Substitutions in a nanobody against an MmcQ/YjbR family protein

The chemical problem at this site is that greasy and charged groups sit side by side. Exposed aromatic rings, a methionine and a valine share a surface with several lysines, an arginine and a glutamate. A binder has to cover the nonpolar parts without stranding the charges, and much of the site is made of loops.

The target is a putative DNA-binding protein of the MmcQ/YjbR family from the Bacteroidota/Chlorobiota group, and the binder is a nanobody (VHH). Structures and outcomes alike are computational: a prediction, not an assay, decides each verdict.

Target sequence: MSVEEIQNICRQLPTVTEDIKWGHDLVFSVGEKMFCVVGLDQSPTTASFKVRDDEFEEISNSPGFKPAPYVARYKWVLIEDVNKMKKADWEKYLLQSYELVKNKLPLKVRK

Starting nanobody: QVQLVESGGGLVQAGDSLRVSCAGSGFDFDIYIMGWFRQAPGKEREFVASISDSGRAKYADSVRGRFTISRDNAESMMYLQMNSLKPEDTAVYYCAAVHIAVDDDTDEDEYDYWGQGTQVTVSS

In silico complex, binder last:
Amino acid sequence: MSVEEIQNICRQLPTVTEDIKWGHDLVFSVGEKMFCVVGLDQSPTTASFKVRDDEFEEISNSPGFKPAPYVARYKWVLIEDVNKMKKADWEKYLLQSYELVKNKLPLKVRK
Amino acid sequence: QVQLVESGGGLVQAGDSLRVSCAGSGFDFDIYIMGWFRQAPGKEREFVASISDSGRAKYADSVRGRFTISRDNAESMMYLQMNSLKPEDTAVYYCAAVHIAVDDDTDEDEYDYWGQGTQVTVSS
């Protein structure tokens, strides 16, 4: 899984914006709230995203995953190597994170 | 260690303007939403304004159009410009900070770091 492939998945989602933040992270947002962060300065490349409350403990304790630093209380996980997950799983989790974040936006910014 | 220090409070007359400031240290200011809350005597603390890492602001209805929140990430500073002040704006004003991943930056219970407050008193 490459950074370009992650970008292609996120760009298919409605109203997604992307930006480089904090000097080195590629951040994908909906309604000005982030739903995926790619650590471009990491080797191997890392990524973080939001998961459901009911799956957070299992995923964050799985091999190759951990609770995302600073944001675990918001149910974010970090994958330590983006190549440790299949494209189909990336498509599933990126869509899920996008929807989780979008559904918590005020109604007037969801569009 | 994390510190938030408010300044600029004081006694003013109704209709006056006042600018309060908050200096942040001990954390990465750029990845935090900054907020102003206020508490009048005998009242619950209430949301006044917040500003995202990118500068997008939110305001309580009671202050919208009169107050302007701003931030300077290079200096780790946040400001609240308060115009057309009313006696009901009299309160202790608190600076607060929460990570940008928060769900609701208008909810005081979400905020991690708090300043000691600065008193603003508006006489009639």
């Amino acid at each position: 899984m490459s950074v370009e492939e992650i970008q292609n998945i996120c760009r298919q989602l409605p109203t997604v914006t992307e930006d480089i933040k904090w000097g080195h992270d590629l951040v994908f947002s909906v309604g000005e709230k982030m739903f995926c962060v790619v650590g471009l300065d990491q080797s191997p490349t890392t990524a973080s995203f939001k998961v459901r409350d009911d799956e957070f403990e299992e995923i964050s304790n799985s091999p190759g995953f951990k609770p995302a630093p600073y944001v675990a209380r918001y149910k974010w996980v970090l994958i330590e190597d983006v190549n440790k997950m299949k494209k189909a799983d990336w498509e599933k989790y990126l869509l899920q994170s996008y929807e989780l974040v979008k559904n918590k936006l005020p109604l007037k910014v969801r569009k | 260690q994390v510190q938030l220090v408010e300044s600029g409070g004081g006694l003013v007359q109704a209709g006056d303007s006042l600018r309060v400031s908050c200096a942040g240290s001990g954390f990465d200011f750029d990845i935090y939403i900054m907020g102003w809350f206020r508490q009048a005597p005998g009242k619950e603390r209430e949301f006044v304004a917040s500003i995202s890492d990118s500068g997008r602001a939110k305001y309580a209805d009671s202050v919208r159009g009169r107050f302007t929140i701003s931030r300077d990430n290079a200096e780790s500073m946040m400001y609240l410009q308060m115009n057309s002040l009313k006696p009901e704006d009299t309160a202790v004003y608190y600076c607060a900070a929460v990570h940008i991943a928060v769900d609701d930056d208008t909810d005081e219970d979400e905020y991690d770091y708090w300043g000691q407050g600065t008193q603003v008193t508006v006489s009639s």

Numbering is sequential along each chain, with no antibody scheme. In the starting model, the nanobody's CDR3 does most of the work. H99, I100, A101 and V102 lie against the target's W22, M34, V71 and Y74, while D103 pairs with target K50 and K104, and D112 with target R73. From CDR1, I31 touches target W22. From CDR2, D53 pairs with target K21 and R56 rests on target E32.

All substitutions are in the nanobody. Each mutant is compared with the parent sequence, meaning the best design up to that point.

1. The I33G+E110A mutant is predicted to bind more weakly than the parent sequence. I33 in CDR1 only grazes the target's K33, and E110 in CDR3 only grazes its R73 and Y74, yet the mutant has no reliable docked arrangement. Such faint contacts hardly explain the loss. Glycine may loosen the nanobody's own structure, or the acid may matter near R73, but the two effects cannot be separated.

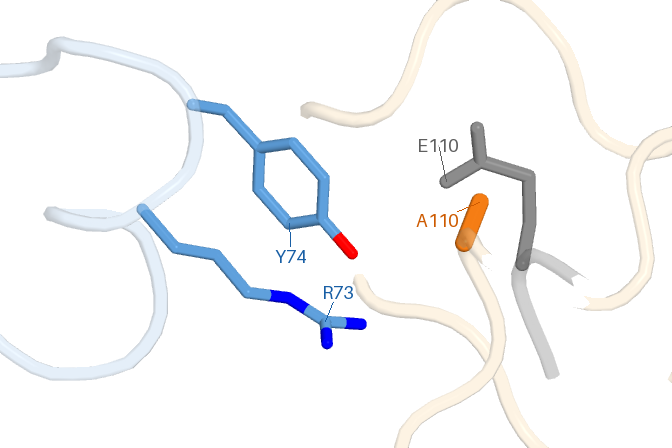
Close-up of E110A beside target R73 and Y74, with the old side chain in gray, the new one in orange and target residues in blue. The close-ups each come from a single predicted structure, whose polar contacts are dashed; the text follows the consensus of the predictions, so the two can differ.

2. R56K leaves the modelled nanobody about as sticky toward the target as before. The CDR2 arginine lies against the target's E32, and lysine keeps that contact while adding a salt bridge. Both side chains are long and positive, so the chemistry probably changes too little to matter. The parent sequence stays.

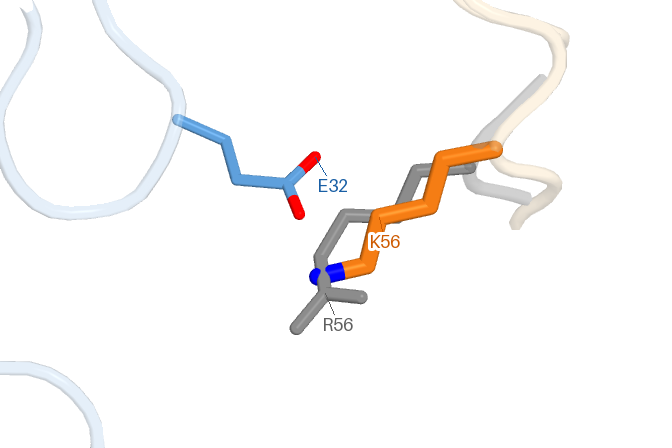
Close-up of R56K with target E32.

3. For H99V, the prediction is an improvement. Histidine at this CDR3 position touches only the target's V71, whereas valine reaches both V71 and Y74. Elsewhere, nanobody I31 picks up target Y70, and nanobody D53 gains a hydrogen bond to target W22. A compact nonpolar side chain seems to suit this patch better than a polar ring, perhaps letting the other loops settle too. H99V joins the parent sequence.

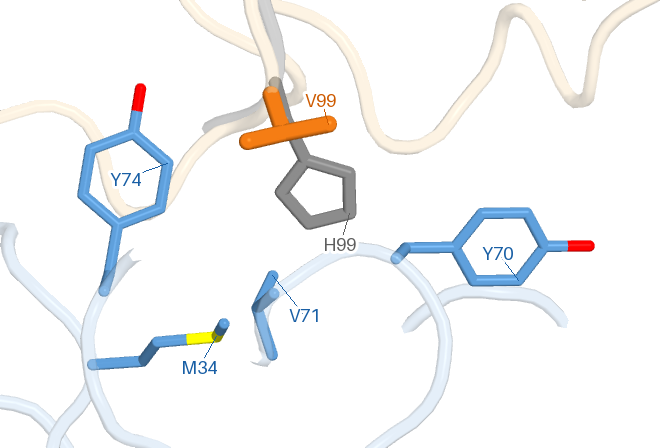
Close-up of H99V with target M34, Y70, V71 and Y74.

4. With I31V, the expected grip on the target is far looser. In the parent sequence, this CDR1 isoleucine contacts two target rings, W22 and Y70. Valine is just one carbon smaller, but the model can no longer place the nanobody with confidence. The likely lesson is that position 31 needs enough bulk to reach its aromatic neighbours.

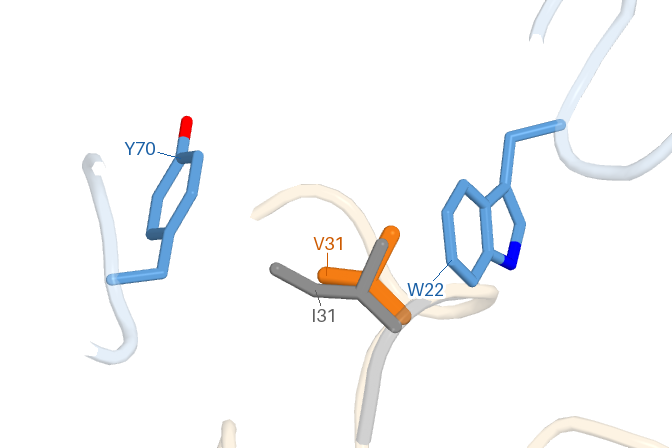
Close-up of I31V, laid onto the earlier design's pose, with target W22 and Y70.

5. For E110D+D112W, computed binding is much weaker than that of the parent sequence. The CDR3 salt bridge from D112 to the target's R73 is impossible with tryptophan, and shortening E110 alters a residue that only brushes R73 and Y74. No dependable complex emerges. The lost charge pair is the natural suspect, though neither substitution is tested alone.

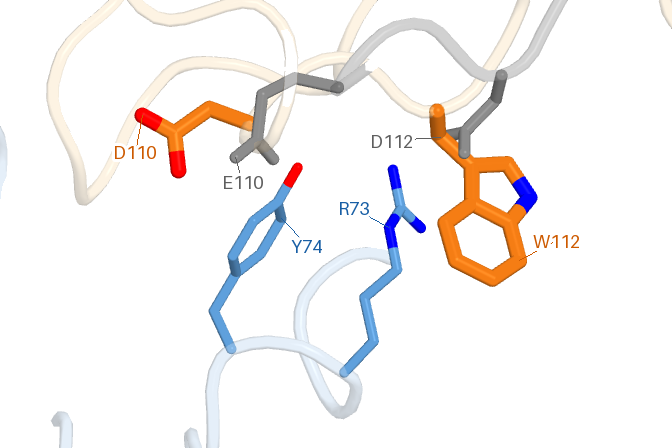
Close-up of E110D+D112W with target R73 and Y74.

6. D53S makes the nanobody far less sticky in the prediction. The CDR2 aspartate does two jobs, forming a salt bridge with the target's K21 and a hydrogen bond with its W22. Serine is shorter and uncharged, and the mutant's placement becomes uncertain. As this is a single substitution, it is good evidence that a small hydroxyl cannot stand in for the carboxylate.

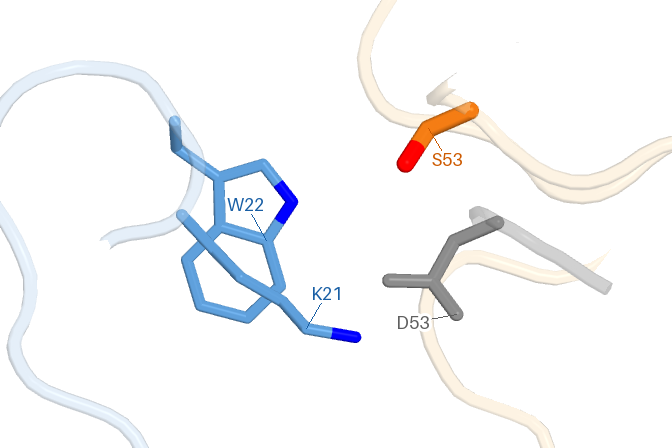
Close-up of D53S with target K21 and W22.

7. D28Y comes out as a predicted setback. In this parent sequence, D28 of CDR1 makes a hydrogen bond to the target's Y70. One might expect tyrosine to stack on that ring, but the mutant yields no trustworthy binding position. The large side chain may be hard to fit here, although there are no new contacts to confirm that.

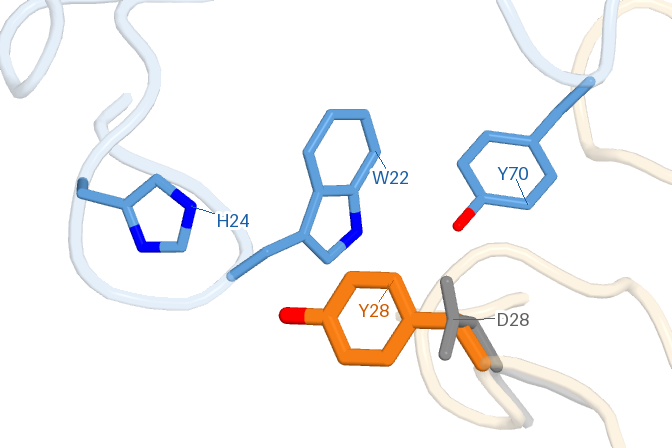
Close-up of D28Y with target W22, H24 and Y70.

8. The modelled hold of I33F+A101L on the target is much looser than before. A101 in CDR3 sits against the target's V71 and Y74, while nanobody I33 makes only glancing contact with target K33. Both substitutions add bulk, and the complex is no longer well defined. Crowding is plausible, but it could arise at either position.

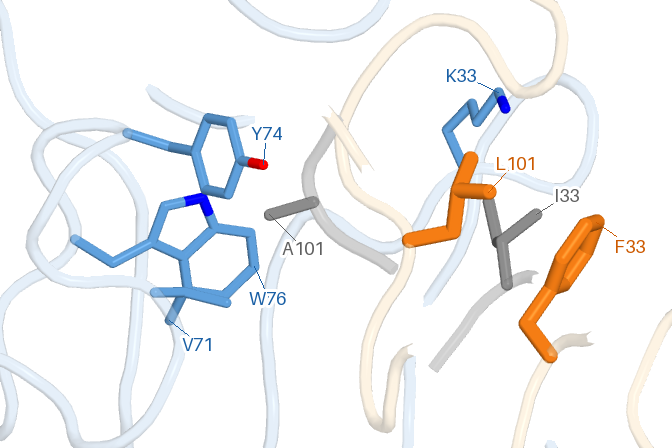
Close-up of I33F+A101L with target K33, V71, Y74 and W76.

9. I31F+R56T is predicted to bind more strongly than the parent sequence. F31 stays on the target's W22, though in this model it lacks isoleucine's contact with Y70. T56 remains against the target's E32 and makes a hydrogen bond in place of the salt bridge that R56 forms in the current parent sequence. Nanobody I100 gains a backbone hydrogen bond to target K33 and nanobody E110 a hydrogen bond to target Y74, while D53 loses its bond to W22. A large ring at 31 fits the need for bulk suggested by I31V, but the credit belongs to the pair. Both are carried forward.

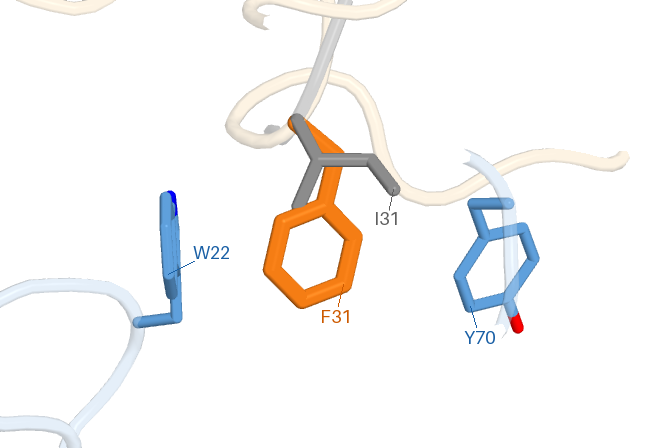
Close-up of I31F with target W22 and Y70.

10. D28P+I100V renders the nanobody far stickier, according to the model. D28 has no persistent target contact by this stage, and proline now rests on the target's Y70. V100 in CDR3 keeps what isoleucine had: contact with target W22 and M34, and the backbone hydrogen bond to K33. Nanobody D53 regains its bond to W22, while A101 loses a contact with target W76 and E110 its bond to Y74. Proline may stiffen CDR1 while offering a small nonpolar face, and valine may fit more neatly, but their shares are unknown. Both enter the parent sequence.

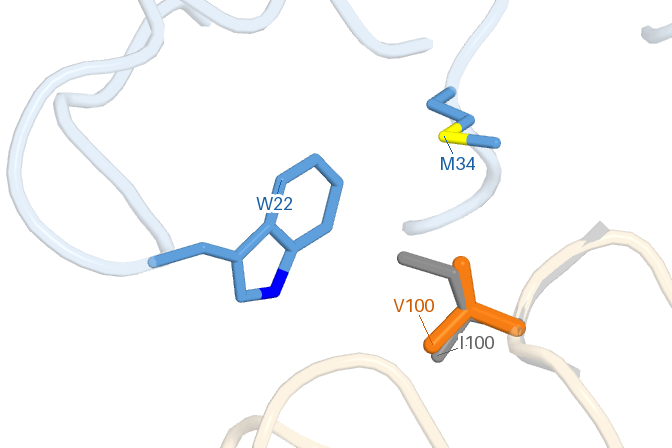
Close-up of I100V with target W22 and M34.

11. The computed verdict on E110W+D112T is a large setback. W110 lies against the target's Y74, but the backbone hydrogen bond from position 110 to target R73 disappears. T112 scarcely reaches R73, where aspartate forms a salt bridge. The new aromatic contact apparently cannot pay for releasing that arginine. This echoes mutant 5, although again both positions change together.

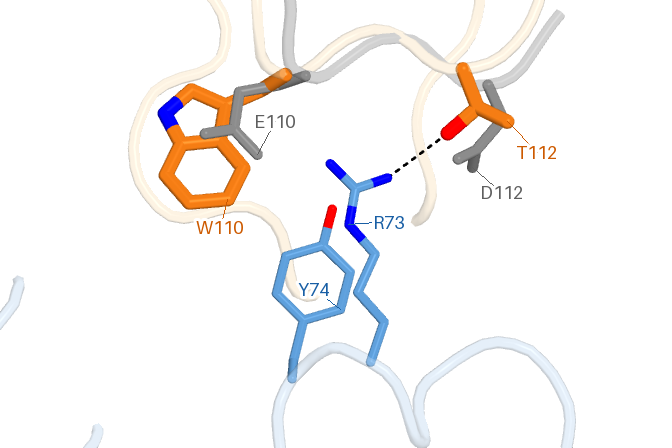
Close-up of E110W+D112T with target R73 and Y74.

12. With D30L, the predicted grip is far looser. D30 in CDR1 both lies against the target's W22 and forms a backbone hydrogen bond with it. Leucine keeps the hydrogen bond but loses the packing, and a regained bond from nanobody E110 to target Y74 does not compensate. A greasier side chain is no guarantee of better contact with tryptophan. Aspartate may help hold the loop in shape.

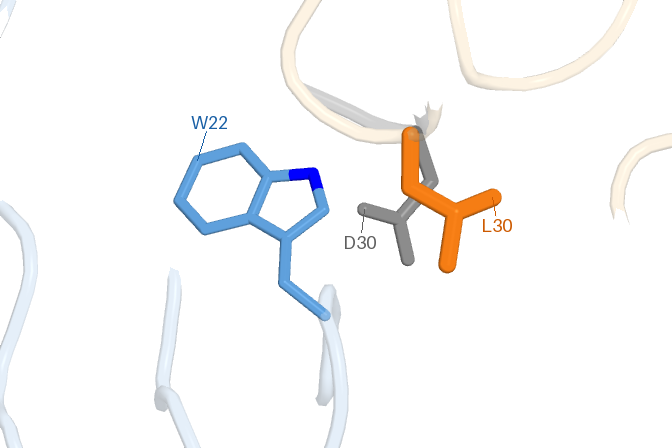
Close-up of D30L with target W22.

13. D30R is also expected to bind much more weakly than the parent sequence. Where aspartate sits closely on the target's W22, the arginine mutant finds no convincing way to dock. Reversing the charge could be costly against a lysine-rich surface. Since neutral leucine also fares badly, the broader inference is that this position prefers a short, acidic side chain.

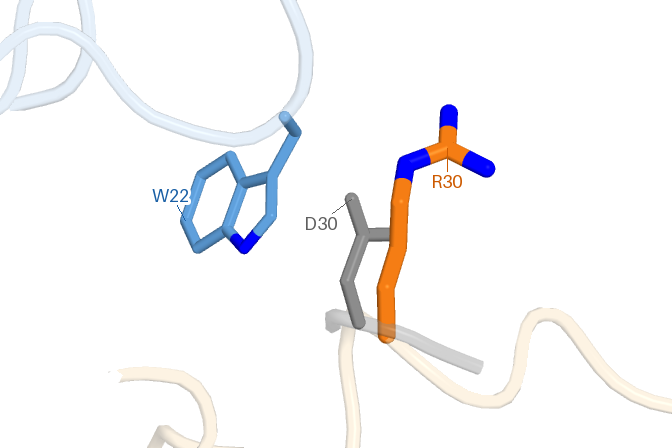
Close-up of D30R with target W22.

14. D53E+A101V leaves the modelled nanobody less sticky. E53 keeps the salt bridge to the target's K21 but drops the hydrogen bond to W22. V101 adds target M34 and W76 to alanine's contacts with V71 and Y74, yet its neighbour V100 comes off W22. So a residue can touch more of the target while the design gets worse. Both changes on W22 suggest that the larger side chains disturb the fit there, with neither singled out.

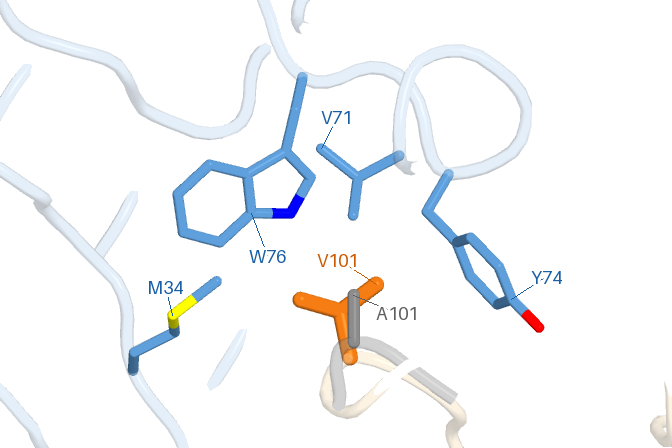
Close-up of A101V with target M34, V71, Y74 and W76.

15. For I33T+V102I, the prediction is a major setback. T33 loses isoleucine's faint touch on the target's K33. I102 in CDR3 retains the backbone hydrogen bond to that lysine but no longer contacts target Y74. These changes look small for so large a drop. Every mutant that alters nanobody I33 fares worse, hinting at a structural role, but each also carries a second substitution.

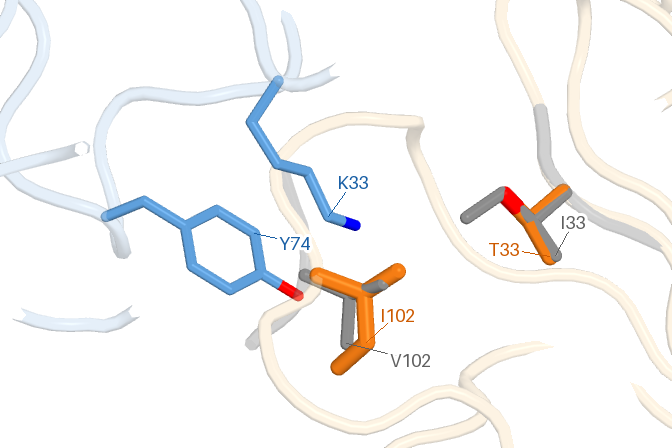
Close-up of I33T+V102I with target K33 and Y74.

16. The computed hold of D53S+V99A is far looser than that of the parent sequence. Serine removes the carboxylate that engages the target's K21 and W22, and alanine trims the side chain that covers its V71 and Y74. No clear binding mode remains. D53S alone does comparable damage in mutant 6, so this says little about V99A itself.

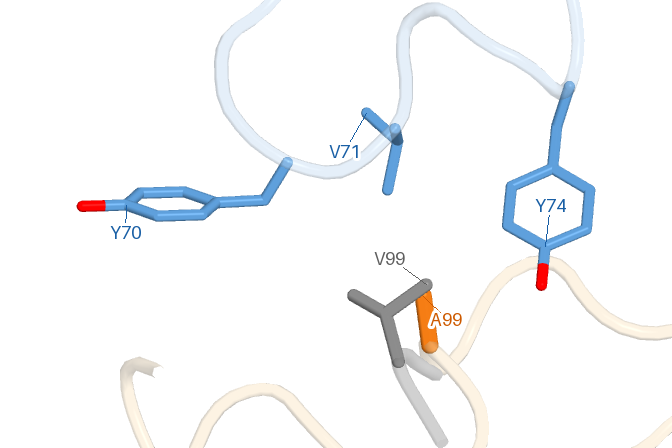
Close-up of V99A with target Y70, V71 and Y74.

The best design overall is mutant 10, which carries D28P+I31F+R56T+H99V+I100V relative to the start. Its interface is modelled with confidence, and its predicted binding is far better than that of the starting nanobody.

Final sequence: QVQLVESGGGLVQAGDSLRVSCAGSGFPFDFYIMGWFRQAPGKEREFVASISDSGTAKYADSVRGRFTISRDNAESMMYLQMNSLKPEDTAVYYCAAVVVAVDDDTDEDEYDYWGQGTQVTVSS

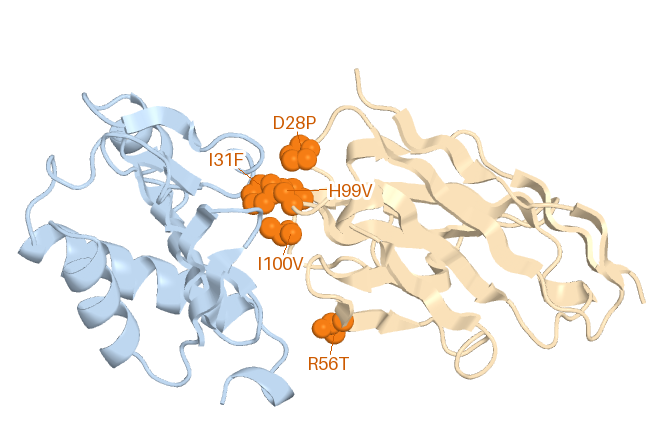
The whole final complex, with the target in pale blue, the nanobody in pale orange and the side chains that differ from the start as orange spheres.

What the predictions favor against this target is a compact nonpolar CDR3 segment. Nanobody V99, V100, A101 and V102 cover the target's W22, M34, V71 and Y74, with backbone hydrogen bonds from 100 and 102 to target K33. CDR1 completes the cover. P28 lies on target Y70, D30 on W22, and a bulky hydrophobe at 31 suits the space, with F31 touching W22, M34, Y70 and V71 in the final model.

Around that core, the predictions favor acids facing the target's positive charges: nanobody D53 for K21, D112 for R73 (backed by a backbone bond from E110), and D103 for K104, though D103 is never varied. Position 56, opposite target E32, looks tolerant and does not seem to need a positive charge.

The models argue against shrinking position 31, putting tyrosine at 28, or giving up the aspartates at 30 and 53. On the weaker evidence of paired substitutions, they also discourage replacing D112 or I33 and enlarging 101 or 102.